Tuning a minibinder against a fungal kinase

The target, a calmodulin-dependent protein kinase from Gigaspora margarita (possibly one domain of it): MSNEDTNDSNEIFWLGYCYEYGIDVDKNENRAFTYYQKSADMNNSNGMYQVGHCHYLGIGVEMDKYQAFIHYKKSAELGNSMGIFKTAMCYGYGVGMKENYCEFEYWIEE

The starting design, an 82-residue minibinder: MPRRRRLSRRERRARKKRLVQIAFRRLLEKLLEELAELVEIYDEALEEGDEDGEEEAARLGQEVVIQIRNLYDVIAEVERYQ

Co-folded model of the target and the binder:
Amino acid sequence: MSNEDTNDSNEIFWLGYCYEYGIDVDKNENRAFTYYQKSADMNNSNGMYQVGHCHYLGIGVEMDKYQAFIHYKKSAELGNSMGIFKTAMCYGYGVGMKENYCEFEYWIEE
Amino acid sequence: MPRRRRLSRRERRARKKRLVQIAFRRLLEKLLEELAELVEIYDEALEEGDEDGEEEAARLGQEVVIQIRNLYDVIAEVERYQ
């Protein structure tokens, strides 16, 4: 993966944010999700987090808390701080899976 | 036998809430420090006439702001769930 690909994934991530909130474009949650997913497919950990967030709240996609957990965990495994925090929350409160106190303790401590 | 070796359900629940609050504050402080650093980078780019650096610092700063907003949303949701 080149530095050029990494830069492109950051711009694609930002475009997803623009469509989610209507920054310089008309708000469009379906496009927001599509761009976040594209960014995540390029191994952007912020993109992975935001795909999880979209699944969690049903932004541009049907709500699916298991898919939210899957993407938060991928983001966490790349060291993304928000991904780590949300992974811990999923384990601690049983979001998308069965509650697991041991995994909660692991992830909440970083 | 010390009690802290075996936690009751109530003690686990209280400890979980405390750990979440500690992690929230630590992550918020980290994000605020990152934002402060990006503001300094932005100001330096402005002084040097580095338009590319200025734009990049601004974009990264807005990404940190997004993360801070998401962090507050998570805590609000956790408090409602409990």
């Amino acid at each position: 993966m080149s530095n050029e690909d990494t830069n492109d994934s950051n711009e694609i991530f930002w475009l997803g944010y623009c469509y989610e909130y209507g920054i310089d474009v008309d708000k469009n949650e379906n496009r927001a999700f599509t761009y976040y997913q594209k960014s995540a497919d390029m191994n952007n950990s912020n993109g992975m987090y935001q795909v999880g967030h979209c699944h969690y709240l049903g932004i541009g996609v049907e709500m699916d808390k298991y898919q939210a957990f899957i993407h938060y965990k991928k983001s966490a495994e790349l060291g993304n701080s928000m991904g780590i925090f949300k992974t811990a929350m999923c384990y601690g409160y049983g979001v998308g899976m069965k509650e697991n106190y041991c995994e909660f303790e692991y992830w909440i401590e970083e | 036998m010390p009690r802290r070796r075996r936690l009751s359900r109530r003690e686990r629940r209280a400890r979980k809430k405390r750990l979440v609050q500690i992690a929230f504050r630590r992550l918020l402080e980290k994000l605020l420090e990152e934002l402060a650093e990006l503001v300094e980078i932005y100001d330096e780019a402005l002084e040097e006439g580095d338009e590319d650096g200025e734009e990049e610092a601004a974009r990264l700063g807005q990404e940190v702001v997004i993360q801070i907003r998401n962090l507050y949303d998570v805590i609000a949701e956790v408090e409602r769930y409990q």

The binder laid two helices across a mostly helical, aromatic-rich site. Its first helix faced the target's Phe85, Tyr101, Phe104 and Ile108, while its second ran from the target's Trp14 past Tyr56 to Tyr93. All structures and binding effects here are a model's predictions, not measurements.

The first step changed Val20 to Ile and Ala23 to Lys, which our computational screen predicted would strengthen binding. Valine had touched the target's Met89 and Phe104, and the larger isoleucine also reached Phe85 and Tyr93, plausibly filling this hydrophobic patch better. Lysine kept alanine's contacts with the target's Phe85 and Ile108 and added a hydrogen bond to the Glu110 backbone. Either could have helped, and both entered the parent sequence, the best design so far.

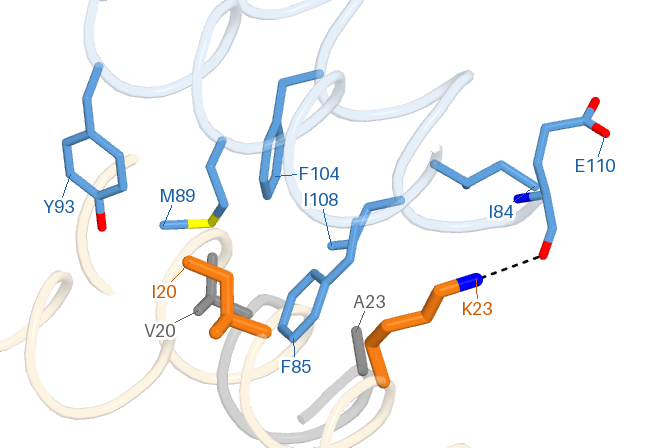
Val20 to Ile and Ala23 to Lys near the target's Phe85, Phe104 and Glu110, with old side chains gray, new ones orange and target residues blue. Only one of the repeated predictions is pictured each time, with dashes for its possible hydrogen bonds; some don't hold up in repeat predictions, and the text doesn't count them.

After Lys23 to Trp and Gln62 to Ile, the predicted affinity was lower. Tryptophan still lay against the target's Phe85 and Ile108 but gave up the backbone hydrogen bond, while isoleucine touched the target's Trp14 as glutamine had. The binder's Leu27 and Leu71 lost touch with Phe85, perhaps crowded by the bulky ring. The parent stayed.

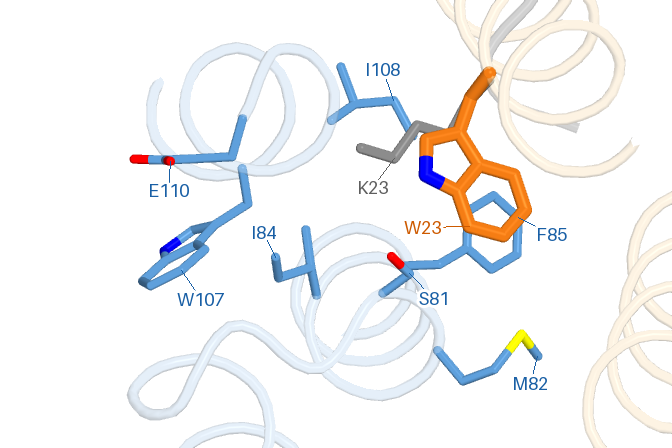
Lys23 to Trp near the target's Phe85, Ile108 and Glu110.

Introduced into the parent, Leu71 to Pro and Glu77 to Ala were a large predicted setback, and the binder could not be placed reliably. Leucine had rested on the target's Met82 and Phe85, and proline probably disrupted its helix. Alanine could replace neither glutamate's hydrogen bond to the target's Tyr56 nor its salt bridge to Lys86.

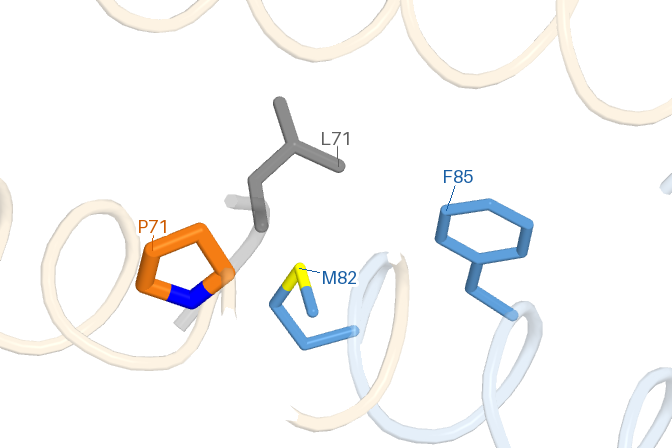
Leu71 to Pro, laid onto the parent's pose, near the target's Met82 and Phe85.

In the next step, Arg59 to Lys and Glu77 to Phe were predicted to weaken binding. Arginine had only grazed the target's Asn10, whereas lysine paired with Glu11 and touched Trp14. Phenylalanine spread over the target's Tyr56, Met89, Tyr93 and Val95, but glutamate's polar bonds vanished, as did the hydrogen bond from the binder's Tyr81 to Tyr56. The extra contact apparently did not compensate.

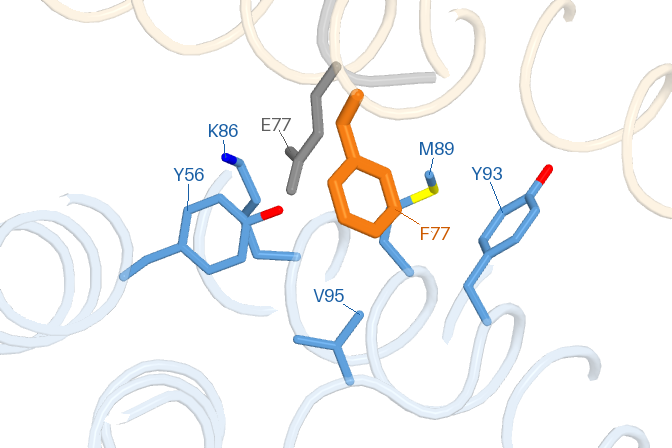
Glu77 to Phe among the target's Tyr56, Lys86, Met89 and Tyr93.

With Leu71 to His and Glu77 to Gln, the modelled affinity was much lower. Histidine kept leucine's neighbors, the target's Met82 and Phe85, but put a polar ring against greasy side chains. Glutamine preserved the hydrogen bond to the target's Tyr56 but, being uncharged, lost the Lys86 salt bridge. Either could have been costly.

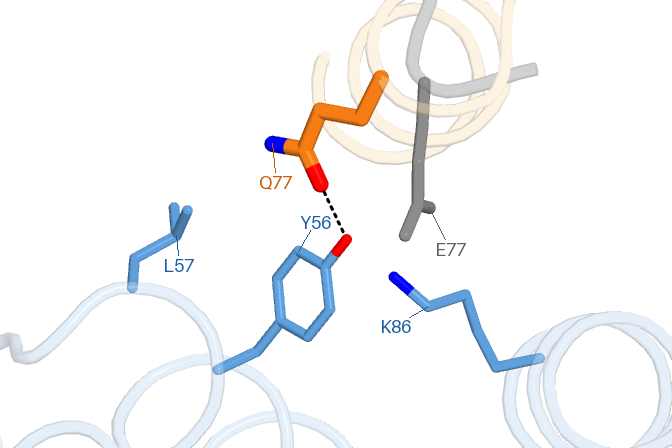
Glu77 to Gln beside the target's Tyr56 and Lys86.

Arg69 to His and Val78 to Ala came next, and were a predicted improvement. Arginine had only brushed the target's Tyr21, whereas histidine settled against it and hydrogen-bonded to Tyr17. Valine had skimmed the target's Met89 and Tyr93, while alanine sat steadily on Met89. The smaller side chains may have fitted more snugly, though their effects could not be separated. Both joined the parent sequence.

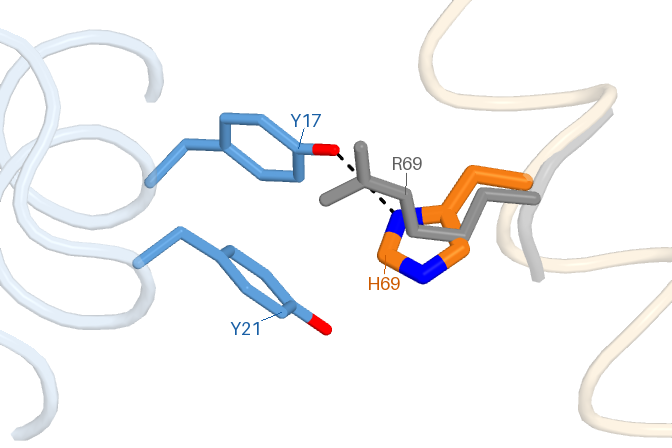
Arg69 to His beside the target's Tyr17 and Tyr21.

Our screen predicted that Lys23 to Ile and Arg26 to Glu would greatly weaken binding, and found no dependable placement. Lysine had lain on the target's Phe85 and Ile108, while arginine had no lasting contact. Together the mutations made the binder more negative near the target's acidic end, a possible source of repulsion.

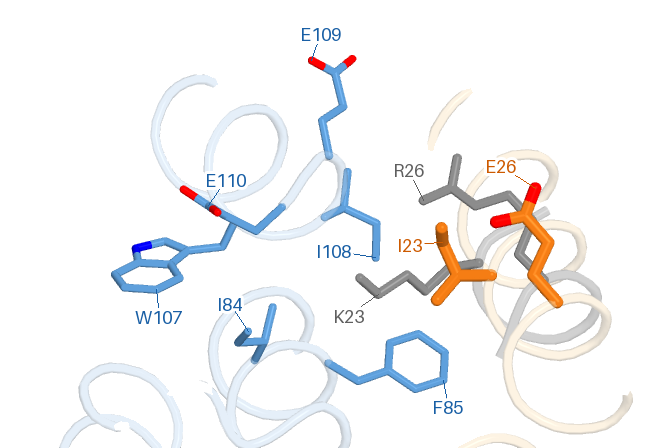
Lys23 to Ile and Arg26 to Glu near the target's Phe85, Glu109 and Glu110.

After Lys16 to Arg and Leu31 to Phe, the computed affinity fell sharply, and the binder shifted. Lysine had hydrogen-bonded to the backbone of the target's Gly92, touched Tyr101 and Phe104, and formed a salt bridge with Glu99. Arginine kept only Glu99 and Tyr101, suggesting that its broader tip fitted poorly. Neither residue at binder position 31 made steady contact.

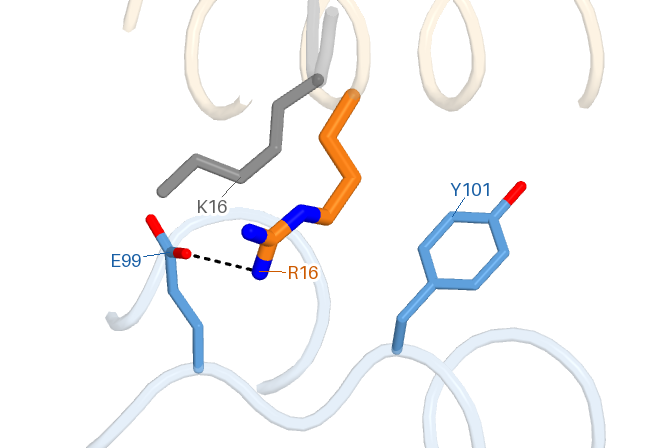
Lys16 to Arg near the target's Glu99 and Tyr101, with the old binder laid onto the new pose.

Arg15 to Trp with Leu27 to Val was a predicted setback. Tryptophan leaned on the target's Tyr101 but lost arginine's hydrogen bond to it and the salt bridge to Glu105. The shorter valine still touched the target's Ser81 but no longer reached Phe85.

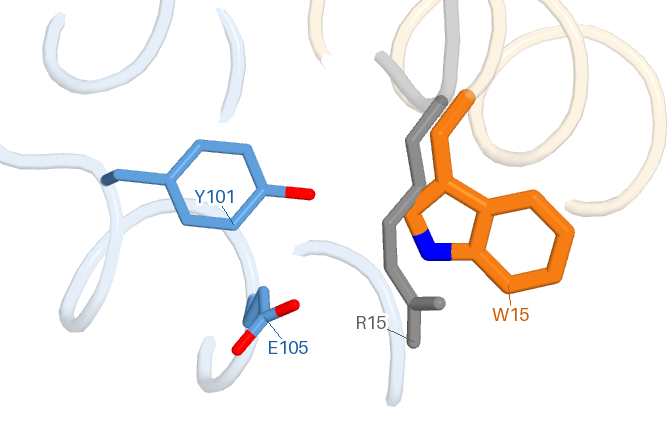
Arg15 to Trp beside the target's Tyr101 and Glu105.

Arg12 to Lys and Asp52 to Arg were predicted to leave binding about the same. Lysine rested on the target's Tyr101 as arginine had, and binder position 52 made no lasting contact with either charge. The parent was retained.

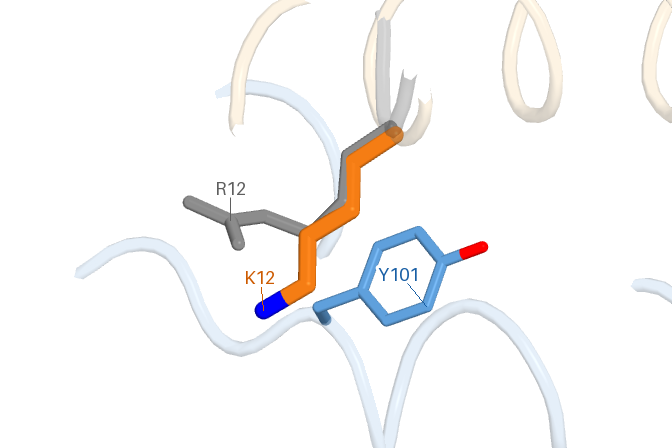
Arg12 to Lys beside the target's Tyr101.

Following Val39 to Ile and Asp73 to Glu, the expected affinity was far lower. Neither position touched the target steadily before or after, so their own contacts offered no explanation. The binder nevertheless shifted, losing the salt bridge from its Arg15 to the target's Glu105 and the hydrogen bond from its Lys16 to the target's Gly92.

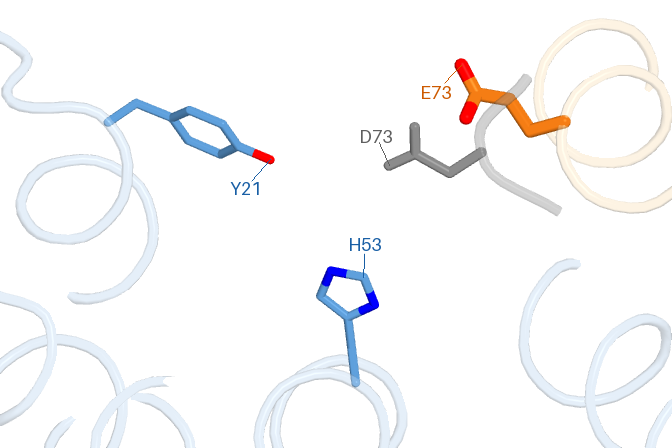
Asp73 to Glu with the target's Tyr21 and His53.

Introduced together, Lys23 to Ala and Tyr81 to Ser were a major predicted setback. Alanine, the starting residue, kept the contacts with the target's Phe85 and Ile108. Tyrosine had hydrogen-bonded to the target's Tyr56 and covered Met89, Tyr93 and Val95, and little serine did none of this, making it the likelier cause.

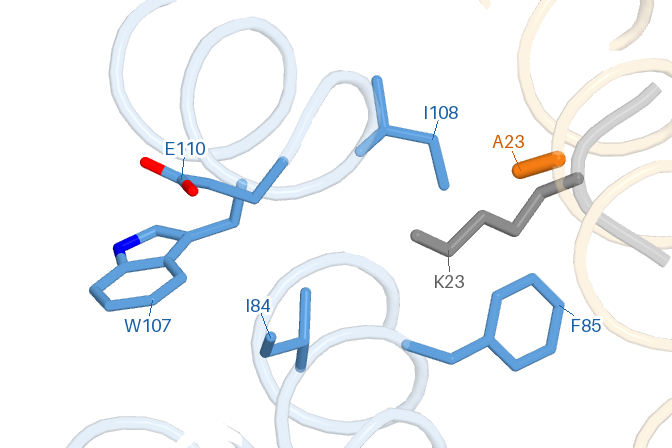
Lys23 to Ala near the target's Phe85 and Ile108.

In our screen, Asn70 to Thr and Glu77 to Leu were predicted to weaken binding greatly, and the binder adopted a different pose. Threonine traded asparagine's hydrogen bond to the target's Gln50 for one to Tyr49. Leucine touched the target's Met89 in place of Tyr56 and Lys86. The original polar bonds may have helped hold the helix in register.

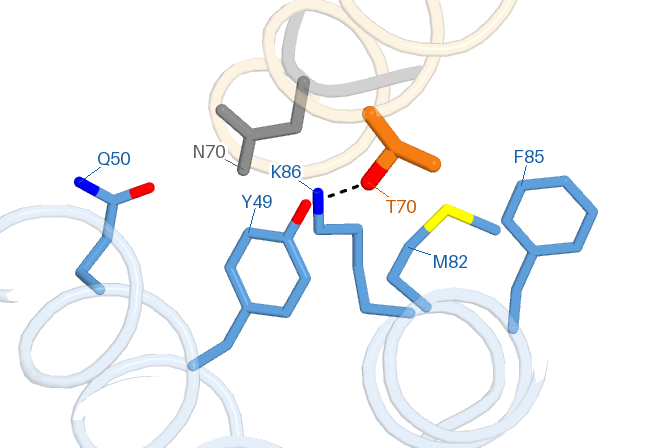
Asn70 to Thr among the target's Tyr49, Gln50 and Met82.

After Gln62 to Leu and Glu77 to Ser, the predicted affinity was lower. Leucine kept glutamine's contact with the target's Trp14, but serine only grazed Tyr56 and Lys86. It was presumably too short, and lacked the charge, to stand in for glutamate.

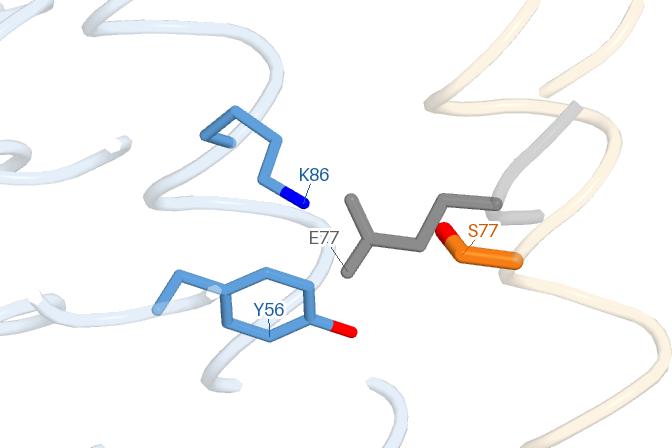
Glu77 to Ser near the target's Tyr56 and Lys86.

Ile66 to Leu with Asn70 to Tyr was a severe computed setback, leaving no trustworthy pose. Isoleucine had nestled against the target's Phe13, Trp14 and Tyr17, and leucine branches differently. Tyrosine may have been too large for asparagine's place among the target's Tyr49, Gln50 and Met82.

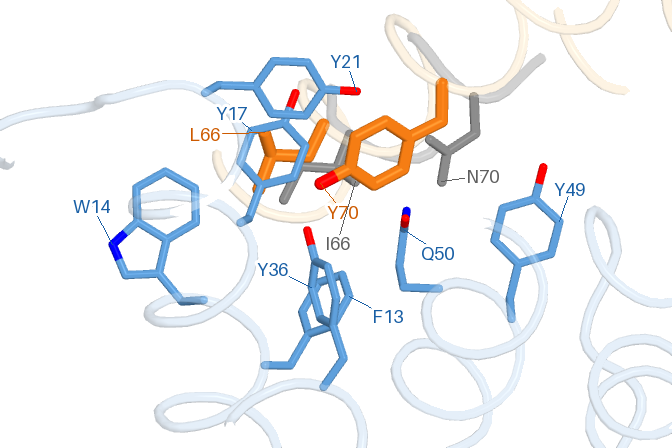
Asn70 to Tyr and Ile66 to Leu, laid onto the parent's pose, near the target's Trp14, Tyr17, Tyr49 and Gln50.

Arg12 to Lys and Lys16 to Arg were predicted to weaken binding substantially. The new Lys12 lost the target's Tyr101, while Arg16 held only that ring, giving up Gly92, Glu99 and Phe104. Since Lys12 had appeared in a neutral pair and Arg16 in a damaging one, suspicion fell on Arg16.

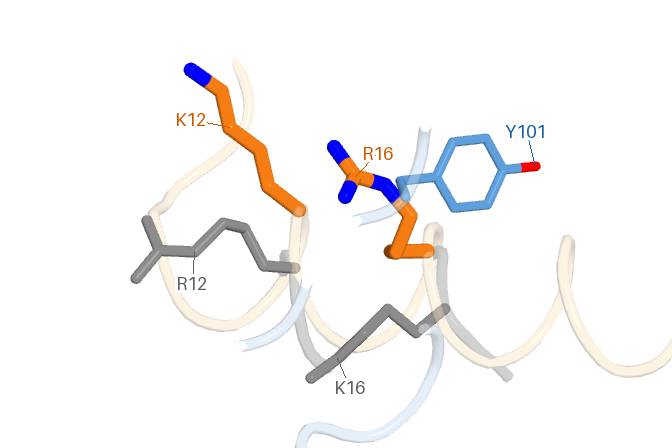
Lys16 to Arg and Arg12 to Lys near the target's Tyr101, with the old binder laid onto the new pose.

With Leu19 to Ile and Tyr81 to Arg, the modelled affinity dropped steeply. Isoleucine kept leucine's contacts with the target's Phe104 and Ile108. Arginine still bonded to the target's Tyr56 and touched Tyr93, but lost Met89 and Val95 and brought a positive charge near Lys65, which probably repelled it.

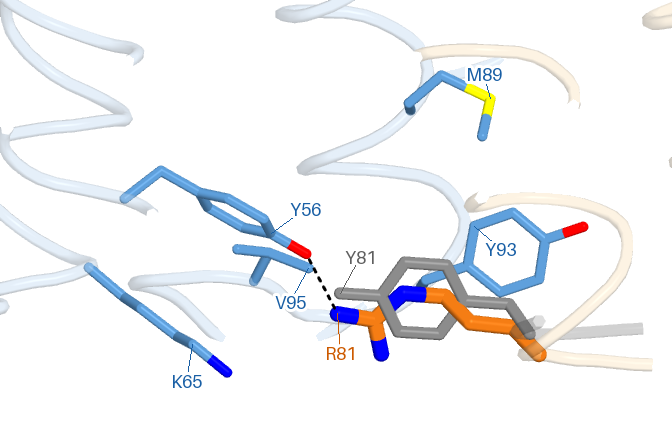
Tyr81 to Arg near the target's Tyr56, Lys65 and Tyr93.

Introduced into the parent, Arg59 to Leu and Asp73 to Glu were a large predicted setback. Leucine lost arginine's faint contacts with the target's Asn7 and Asn10, and binder position 73 again made no steady contact. The binder shifted and lost the same polar bonds as in the earlier Glu73 step, implicating that mutation without explaining it.

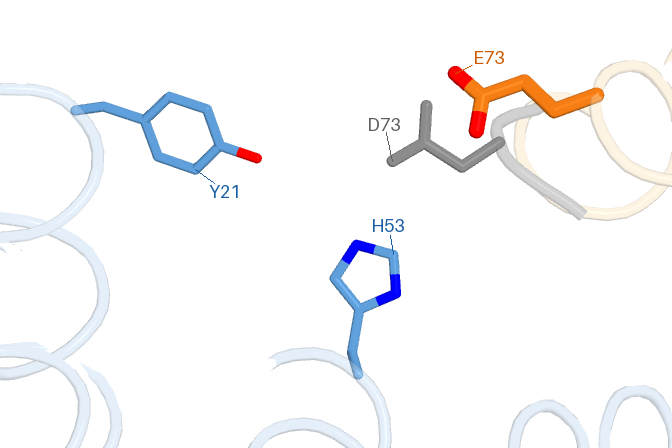
Asp73 to Glu alongside the target's Tyr21 and His53.

The best design overall came from the sixth step and carried Ile20, Lys23, His69 and Ala78. It was predicted to bind far better than the start, with a confidently modelled interface.

Its sequence: MPRRRRLSRRERRARKKRLIQIKFRRLLEKLLEELAELVEIYDEALEEGDEDGEEEAARLGQEVVIQIHNLYDVIAEAERYQ

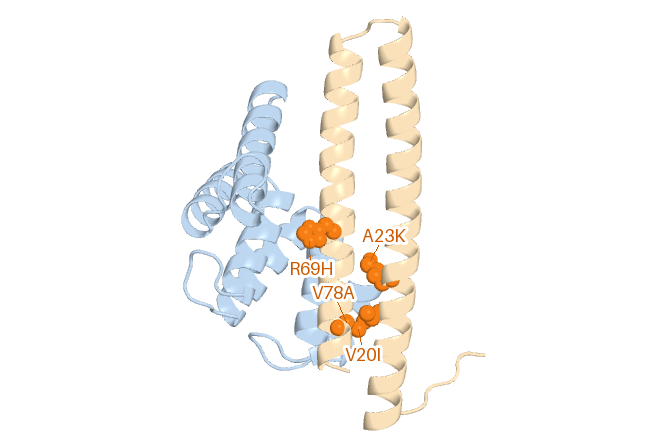
The final complex, with the target pale blue, the binder pale orange and side chains that differ from the start as orange spheres.

For this target, the predictions favor hydrophobic cover held in place by specific polar bonds, though every mutation was tested in a pair. On the binder's first helix, that means aliphatic side chains at 19, 20 and 27 and lysine at 23 over the target's Phe85, Met89, Phe104 and Ile108, with Arg15 and Lys16 meeting the target's Glu105 and Glu99.

On the second helix, they favor Ile66 and His69 against the target's early aromatic residues, Asn70 for its Gln50, Leu71 and Val74 on its Phe85, and a small Ala78 on its Met89. Glutamate at binder position 77 links the target's Tyr56 and Lys86, while tyrosine at 81 supplies both a ring and a hydrogen bond. The predictions argue against uncharged residues at 77, proline or histidine at 71, and serine or arginine at 81, and even against the mild-looking swaps to arginine at 16 and glutamate at 73.